# A nanobody against a Bacteroidota ribosomal subunit interface protein

Target sequence, possibly a single domain of the protein: MQIYIHSVRFDAEKKLINFINKKMEKLIKFDDELISSDVFLRIENSTDKSNKLVEVKINSGFKELFASKKRETFEEAVDNVQEILIRLVKKNKQKKRST

Starting nanobody (VHH): EVQLVESGGGVVQPGGSLRLSCAASGFTFSDYFMHWVRQAPGKGPEWVSSINYYGGNTLYADSVKGRFTISRDNSKNTLYLQMNSLRPEDTALYYCARTSYDGGFITDDTDLFDYSSQGTLVTVSS

Backbone model:
Amino acid sequence: MQIYIHSVRFDAEKKLINFINKKMEKLIKFDDELISSDVFLRIENSTDKSNKLVEVKINSGFKELFASKKRETFEEAVDNVQEILIRLVKKNKQKKRST
Amino acid sequence: EVQLVESGGGVVQPGGSLRLSCAASGFTFSDYFMHWVRQAPGKGPEWVSSINYYGGNTLYADSVKGRFTISRDNSKNTLYLQMNSLRPEDTALYYCARTSYDGGFITDDTDLFDYSSQGTLVTVSS
Repeated sequence: MQIYIHSVRFDAEKKLINFINKKMEKLIKFDDELISSDVFLRIENSTDKSNKLVEVKINSGFKELFASKKRETFEEAVDNVQEILIRLVKKNKQKKRST
Repeated sequence: EVQLVESGGGVVQPGGSLRLSCAASGFTFSDYFMHWVRQAPGKGPEWVSSINYYGGNTLYADSVKGRFTISRDNSKNTLYLQMNSLRPEDTALYYCARTSYDGGFITDDTDLFDYSSQGTLVTVSS
């Protein structure tokens, strides 16, 4: 699966990029036909400490999957988004089979 | 109470334009991804477009790409669909729906919407 990471208005550290790649690659375990992932990293203007936004769009070759989380760190948000995406990948695979 | 109320439907000639609105109340609108769905006579629901909770990411069905534009105004709790270059096959009941930004969604999968509106009819005919 091709992984594209977009940091909006900031430069993401290499350690964070490697963490994201590792987490997104694990989705292949649940569907090896996934094509690509677009990961959007954004820091929101907020007085809240939970201002690190991660959005992920998955091209599955069938339907697109989308998940988003906002947390105090990008790593936490990525972990939470991965959990959502695993559930969505499994559901999408079931729908593909029943088509 | 959660409410989604559409307006802006009607009859229009092929090639025409309409703008649909969906007014939200009874929940924090800016916490939700919003969607437009349509249902043609005798057909099942068809996902049309989605927008994330702040308007930074939009998604479109292939059948409407380049003709329809989804937008939102979180200060007015309102979702919009600008429909241009309308075709007879766009004739349908159009309704809006929401999902939590925490829940994620799959395009063309209306089972993931936790609330949907009643709908407004759009008829495209010469």

The site on the target combined β-strands, carrying Glu55 and the stretch from Glu64 to Lys69, with a helix presenting Leu88, Lys91 and Lys95. In the starting design, binder residues 33 and 52 to 57 faced the strands, while the long CDR3 loop paired its backbone with target Glu64 and Phe66 and reached across to the helix. Numbering is sequential along each chain, with no antibody scheme applied.

All structures and effects described here were computed by a predictive model, not measured, and real binding may differ. Each design was made from the best design so far and compared with it, and all mutations were in the binder.

## CDR3 between helix and strand

Leu112Tyr was predicted to boost binding and was carried forward. Leucine had touched only target Lys91, whereas tyrosine also reached Leu88, suggesting that the larger ring covered more of the helix. Salt bridges also appeared from binder Asp102 to target Arg71 and from binder Asp108 to target Lys63.

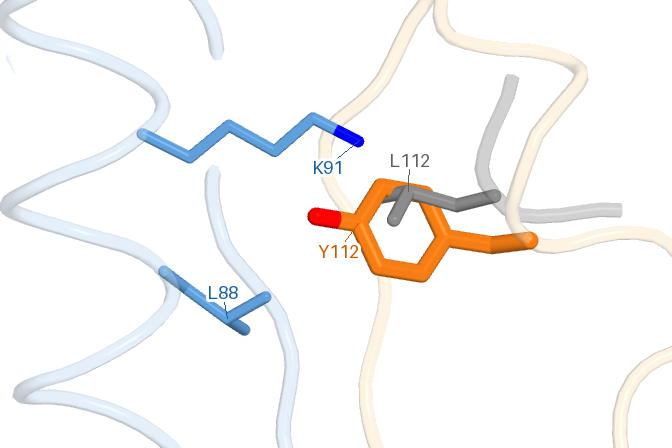
Leu112Tyr, with the old side chain in gray, the new one in orange, and target Leu88 and Lys91 in blue. These views use one predicted model apiece and draw its polar contacts as dashes; some don't hold up in repeat predictions, and the text doesn't count them.

Tyr54Pro, Phe105Asn and Asp109Arg together had a strongly negative predicted effect, and the binder could not be placed reliably. Tyr54 had hydrogen-bonded to target Glu55, Phe105 had rested on target Phe66, and Asp109 had paired with target Lys91 and Lys95. Removing aromatic surface and bringing a positive charge toward lysines were both plausible causes.

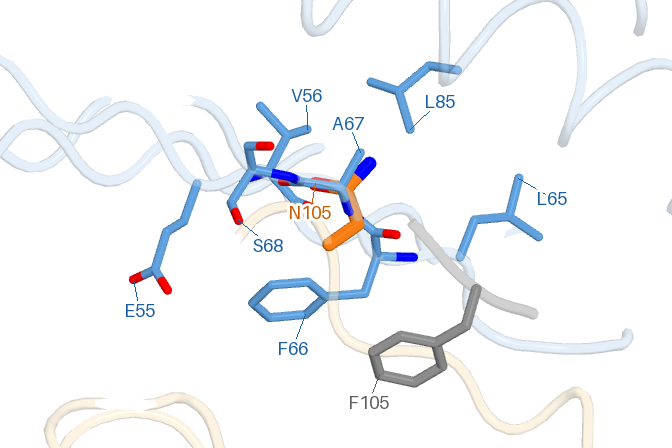
Phe105Asn laid onto the earlier design's pose, near target Leu65, Phe66 and Ala67.

Ile106Ala was predicted to diminish binding. Isoleucine had nestled between target Lys63 and Leu65 on one side and Leu88, Lys91 and Asn92 on the other, while alanine only grazed Glu64 and Leu65. A methyl group was probably too small to fill the space between strand and helix. Binder Asp108 also lost its salt bridge.

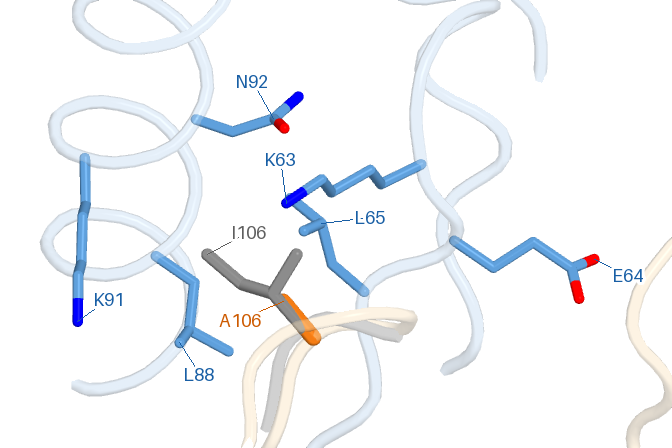
Ile106Ala among target Lys63, Leu65, Leu88, Lys91 and Asn92.

For Asp102Lys, Gly103Thr and Asp109Ser, the predicted effect was strongly negative, with no dependable pose. Asp102 had formed salt bridges with target Lys69 and Arg71, Asp109 with target Lys91 and Lys95, and Gly103 had bonded to the backbone of target Ser68. Losing acids beside so many basic residues may have mattered, though no mutation was isolated.

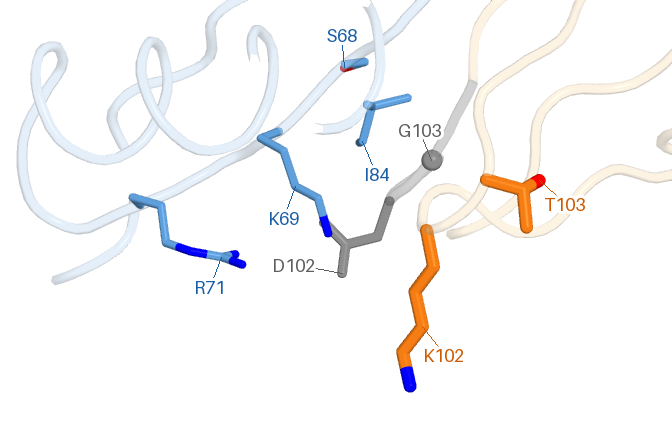
Asp102Lys and Gly103Thr with target Ser68, Lys69, Arg71 and Ile84.

## The sheet face and the neighbouring helix

Combining Tyr53Asn, Tyr54Phe and Gly104Pro was predicted to diminish binding greatly. The tyrosines had hydrogen-bonded to target Glu44 and Glu55, respectively, and covered Leu53; their replacements met only Glu44, without those bonds. Proline sat more closely against target Ile84 and Leu88 than glycine had, but this apparently could not offset the losses, which included salt bridges to target Arg71 and Lys91.

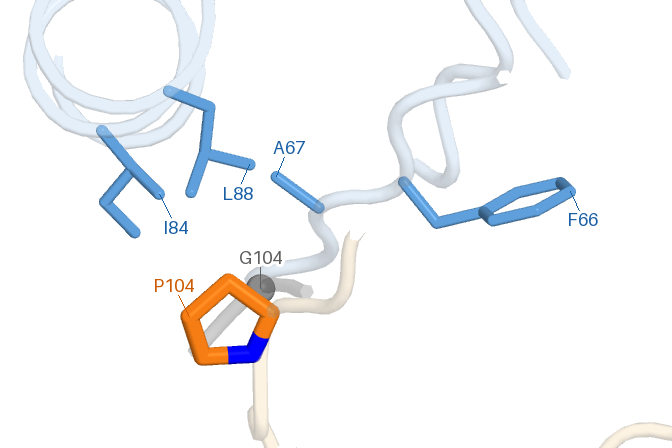
Gly104Pro beside target Phe66, Ala67, Ile84 and Leu88.

A design with Phe33Ser, Gly103Met and Thr107Arg had a strongly negative predicted effect. Ser33 lost contact with target Phe66, Met103 lacked glycine's backbone bond to target Ser68, and the binder shifted. Arg107 gained a salt bridge to target Glu64 but gave up threonine's additional hydrogen bond to that residue's backbone. Disturbed pairing along the strand may have outweighed the new attraction.

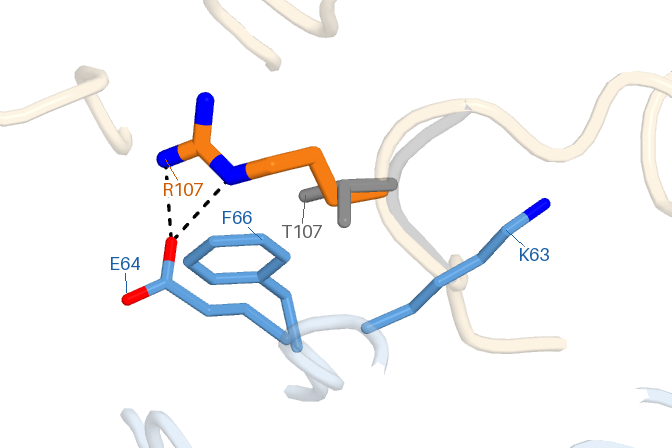
Thr107Arg with target Lys63, Glu64 and Phe66.

The predicted effect of Asp109Tyr was negative. Tyrosine still lay against target Lys95, but aspartate's salt bridges to Lys91 and Lys95 were gone. Charge therefore seemed more useful than bulk at this end of the helix.

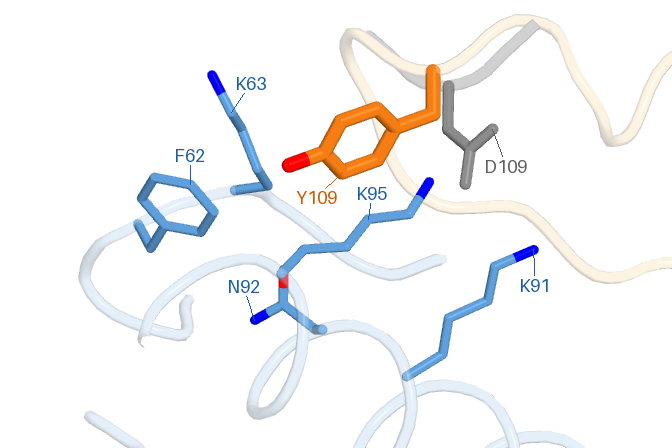
Asp109Tyr near target Lys91, Asn92 and Lys95.

Phe33Arg was predicted to diminish binding sharply. Phenylalanine had leaned on target Phe66, whereas arginine merely brushed Glu55, and binder Ile106 and Asp109 both lost contacts with target Lys91. A long, charged side chain without a firm partner may have unsettled the interface well beyond its own position.

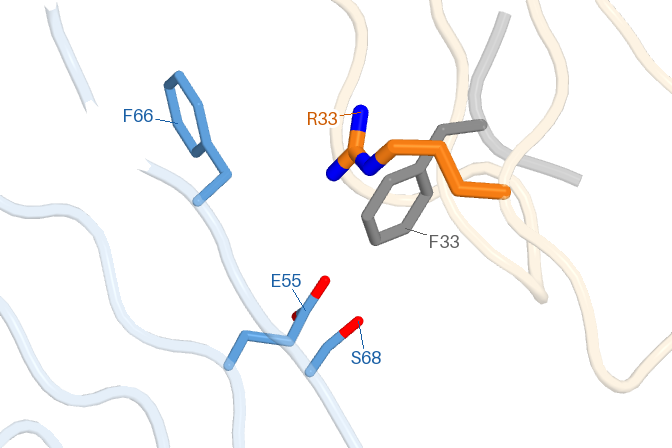
Phe33Arg with target Glu55, Phe66 and Ser68.

Tyr53Arg, Phe105Ile and Tyr112Lys gave a strongly negative predicted effect and no trustworthy model of the complex. The original rings had met target Glu44 and Leu53, Phe66, and Leu88 and Lys91, respectively. Lysine near target Lys91 could have been repelled, and isoleucine might have fitted Phe66 poorly, but neither idea could be checked without a pose.

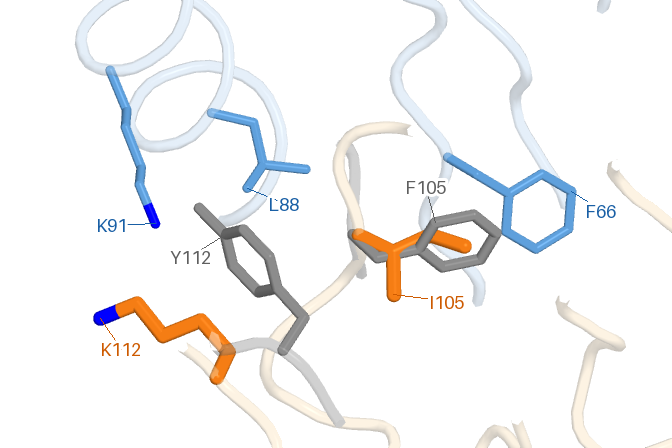
Phe105Ile and Tyr112Lys with target Phe66, Leu88 and Lys91.

With Phe33Met, Tyr53Arg and Tyr112Asp, the predicted effect was about neutral, and the mutations were not kept. Met33 preserved the contact with target Phe66. Arg53 exchanged a hydrogen bond to target Glu44 for one to Ser68, but approached the like-charged Lys70. Asp112 traded tyrosine's helix packing for a salt bridge to target Lys91. Gains and losses appeared to cancel.

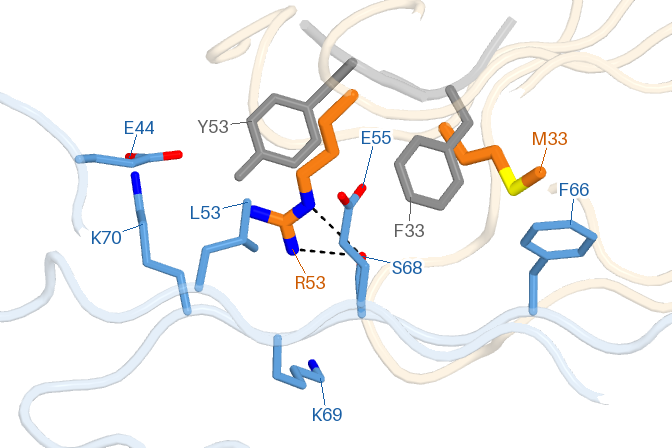
Tyr53Arg and Phe33Met with target Glu44, Leu53, Phe66, Ser68 and Lys70.

## Around target Glu64 and Phe66

Phe33Gly, Asn57Ile and Tyr101Ala were together predicted to boost binding, giving a new best design so far. Gly33 and Ala101 made no lasting contact, giving up interactions with target Phe66, Ser68 and Lys70. Ile57 lost asparagine's hydrogen bond to target Glu55 but lay across Phe40, Glu55 and Phe66. A hydrophobic side chain plausibly suited this aromatic patch, although the gain could not be assigned to one mutation. The result also suggested that Phe33Arg had suffered more from the added arginine than from the missing ring.

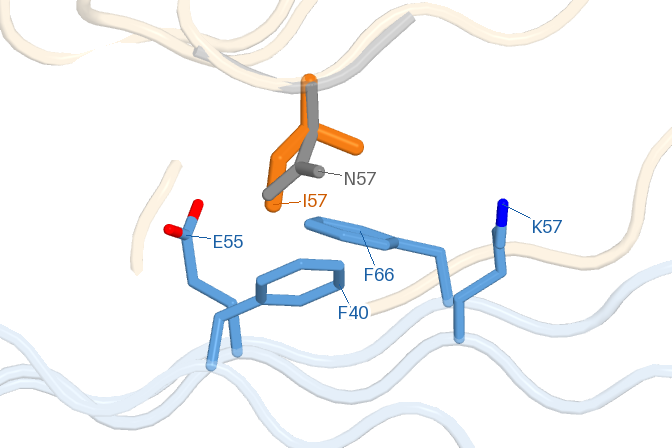
Asn57Ile with target Phe40, Glu55, Lys57 and Phe66.

Leu59Asp had a strongly negative predicted effect. Leucine had rested against target Lys57; aspartate formed no salt bridge with that lysine and instead sat near target Glu64. Repulsion between the acids was a likely cause, and CDR3 also lost interactions with target Lys63 and Lys91.

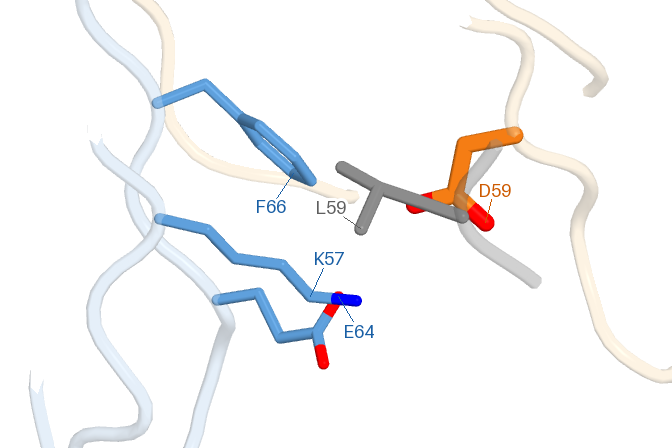
Leu59Asp with target Lys57, Glu64 and Phe66.

Thr107Glu was predicted to diminish binding greatly. The hydrogen bonds to the backbone of target Glu64 survived, but the new carboxylate lay close to that residue's own. Binder Tyr54, Ile57 and Leu59 also lost packing on the sheet. Once again, an acid seemed unwelcome beside target Glu64.

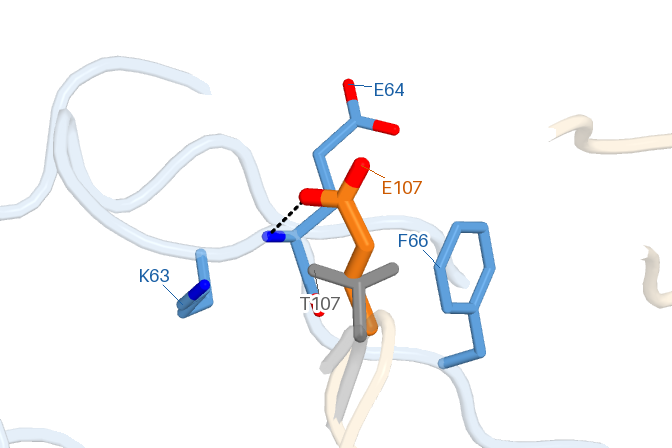
Thr107Glu beside target Lys63, Glu64 and Phe66.

For Tyr53His, Phe105Tyr and Asp111Thr, the predicted effect was positive, and all three were carried forward. His53 retained the hydrogen bond to target Glu44 and contact with Leu53, while Tyr105 held target Phe66 as phenylalanine had. Thr111 gave up a salt bridge to target Lys91, which also lost its contacts with binder Asp109 and Tyr112. The contacts did not explain the improvement.

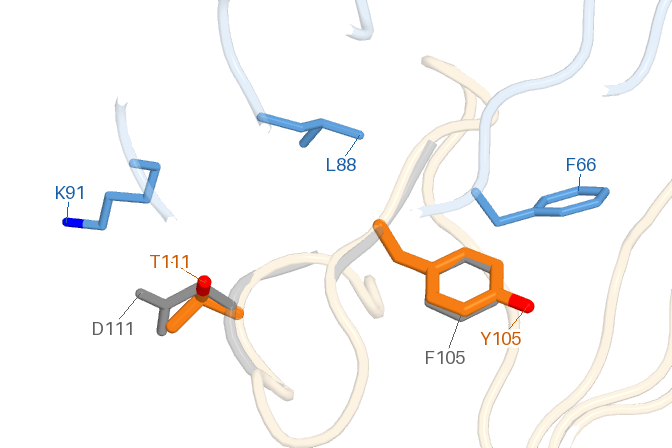
Phe105Tyr and Asp111Thr with target Phe66, Leu88 and Lys91.

## The hydrophobic patches and their charged rim

Ile106Ala, Thr107Val and Asp108Thr were jointly predicted to diminish binding sharply. Ala106 only skimmed the groove around target Leu65 and Leu88. Val107 kept its backbone pairing with target Glu64 but had no hydroxyl for the additional hydrogen bond, and Thr108 lost the salt bridge to target Lys63. Ile106Ala alone had cost less in an earlier design, so the polar losses probably added to the damage.

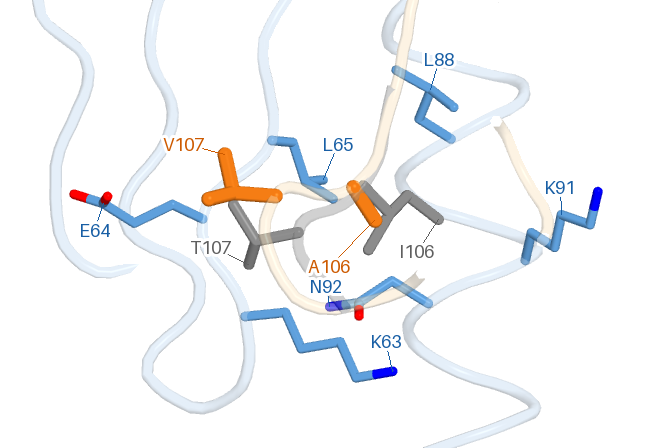
Ile106Ala and Thr107Val with target Lys63, Glu64, Leu65 and Leu88.

The combination of Ile106Glu, Thr107Val and Asp109Gly had a strongly negative predicted effect. Glu106 formed salt bridges with target Lys91 and Lys95 but no longer reached Lys63, Leu88 or Asn92. Val107 again lacked threonine's extra bond, Gly109 made no stable contact, and binder Tyr112 came away from target Leu88. New charge pairs apparently could not make up for these losses.

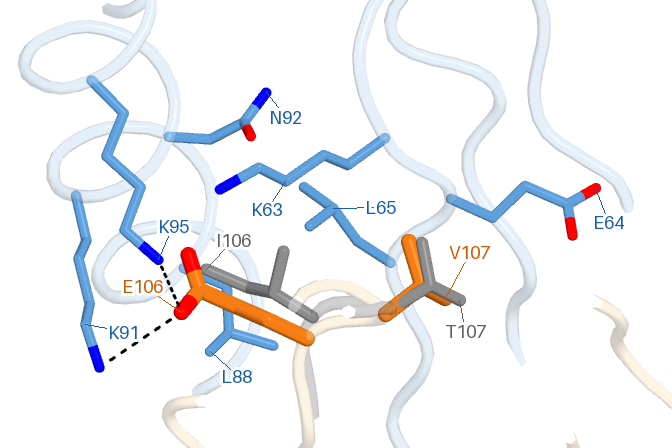
Ile106Glu and Thr107Val with target Glu64, Leu65, Leu88, Lys91 and Lys95.

On its own, Asp108Lys was predicted to diminish binding greatly, leaving the binder without a reliable placement. Aspartate had formed a salt bridge with target Lys63, so reversing the charge probably turned attraction into repulsion.

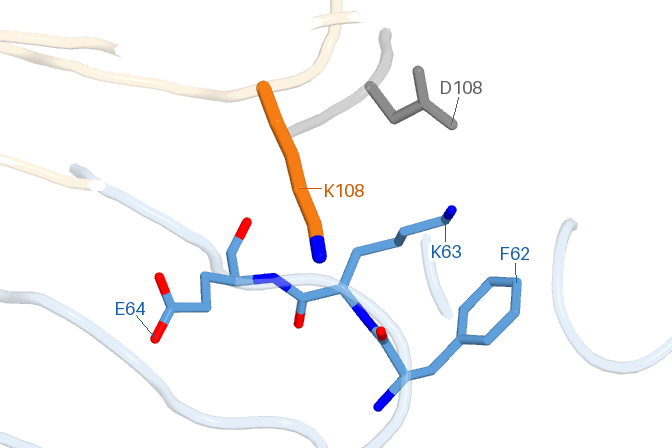
Asp108Lys laid onto the earlier design's pose, beside target Phe62, Lys63 and Glu64.

The predicted effect of Ile57Met was negative. Methionine still touched target Phe40 and Phe66 but lost the contact with Glu55. Since both side chains are hydrophobic, isoleucine's branched, less flexible shape may have been the better fit for the sheet.

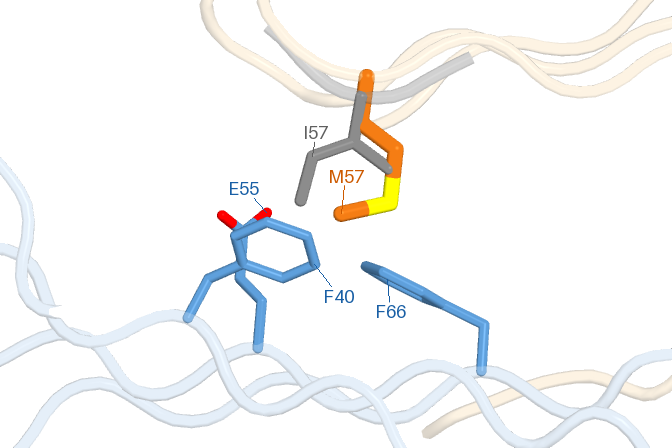
Ile57Met with target Phe40, Glu55 and Phe66.

Tyr112Arg was predicted to diminish binding steeply. Tyrosine's contact with target Leu88 gave way to a positive charge near target Arg87, and a restored salt bridge from binder Asp109 to target Lys91 did not compensate. Repulsion from the basic helix would also fit the earlier combinations, in which Lys112 accompanied a large predicted loss and Asp112 little change.

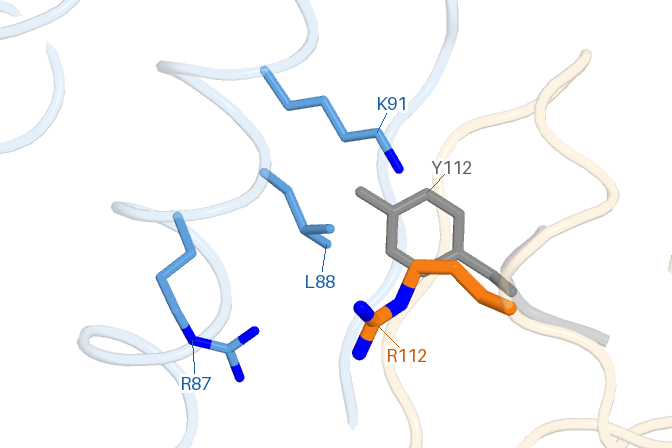
Tyr112Arg with target Arg87, Leu88 and Lys91.

## The interface as a whole

The best design overall carried Phe33Gly, Tyr53His, Asn57Ile, Tyr101Ala, Phe105Tyr, Asp111Thr and Leu112Tyr. Relative to the start, their combined predicted effect was strongly positive.

Its sequence: EVQLVESGGGVVQPGGSLRLSCAASGFTFSDYGMHWVRQAPGKGPEWVSSINHYGGITLYADSVKGRFTISRDNSKNTLYLQMNSLRPEDTALYYCARTSADGGYITDDTTYFDYSSQGTLVTVSS

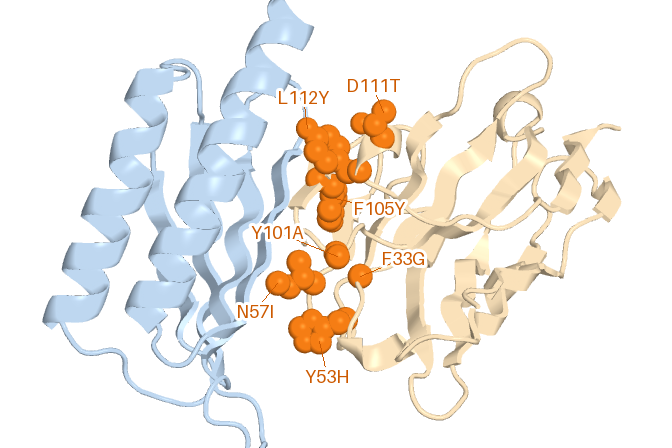
The whole final complex, with the target in pale blue, the binder in pale orange, and side chains that differ from the start as orange spheres.

The predictions favored a CDR3 whose backbone ran along the target strand, pairing binder Gly103, Tyr105 and Thr107 with target Ser68, Phe66 and Glu64. Within that loop they favored an aromatic ring at 105, a bulky hydrophobic residue such as isoleucine at 106, and a small hydroxyl-bearing side chain at 107. Acids at 108 and 109 suited target Lys63 and Lys95, and tyrosine at 112 suited target Leu88.

On the sheet, they favored a branched hydrophobic residue at binder position 57 and leucine at 59. Rings able to hydrogen-bond to target Glu44 and Glu55 appeared useful at 53 and 54, although these positions, like 103 and 105, were changed only in combinations. Binder positions 33, 101 and 111 needed no direct contact in the best design.

The predictions argued against positive charge at binder positions 108 and 112, arginine at 33, and acids at 59 or 107 beside target Glu64. They also disfavored shrinking binder Ile106 or removing the charge of binder Asp109, and new salt bridges did not rescue designs that had lost strand pairing or the hydrophobic filling of the groove.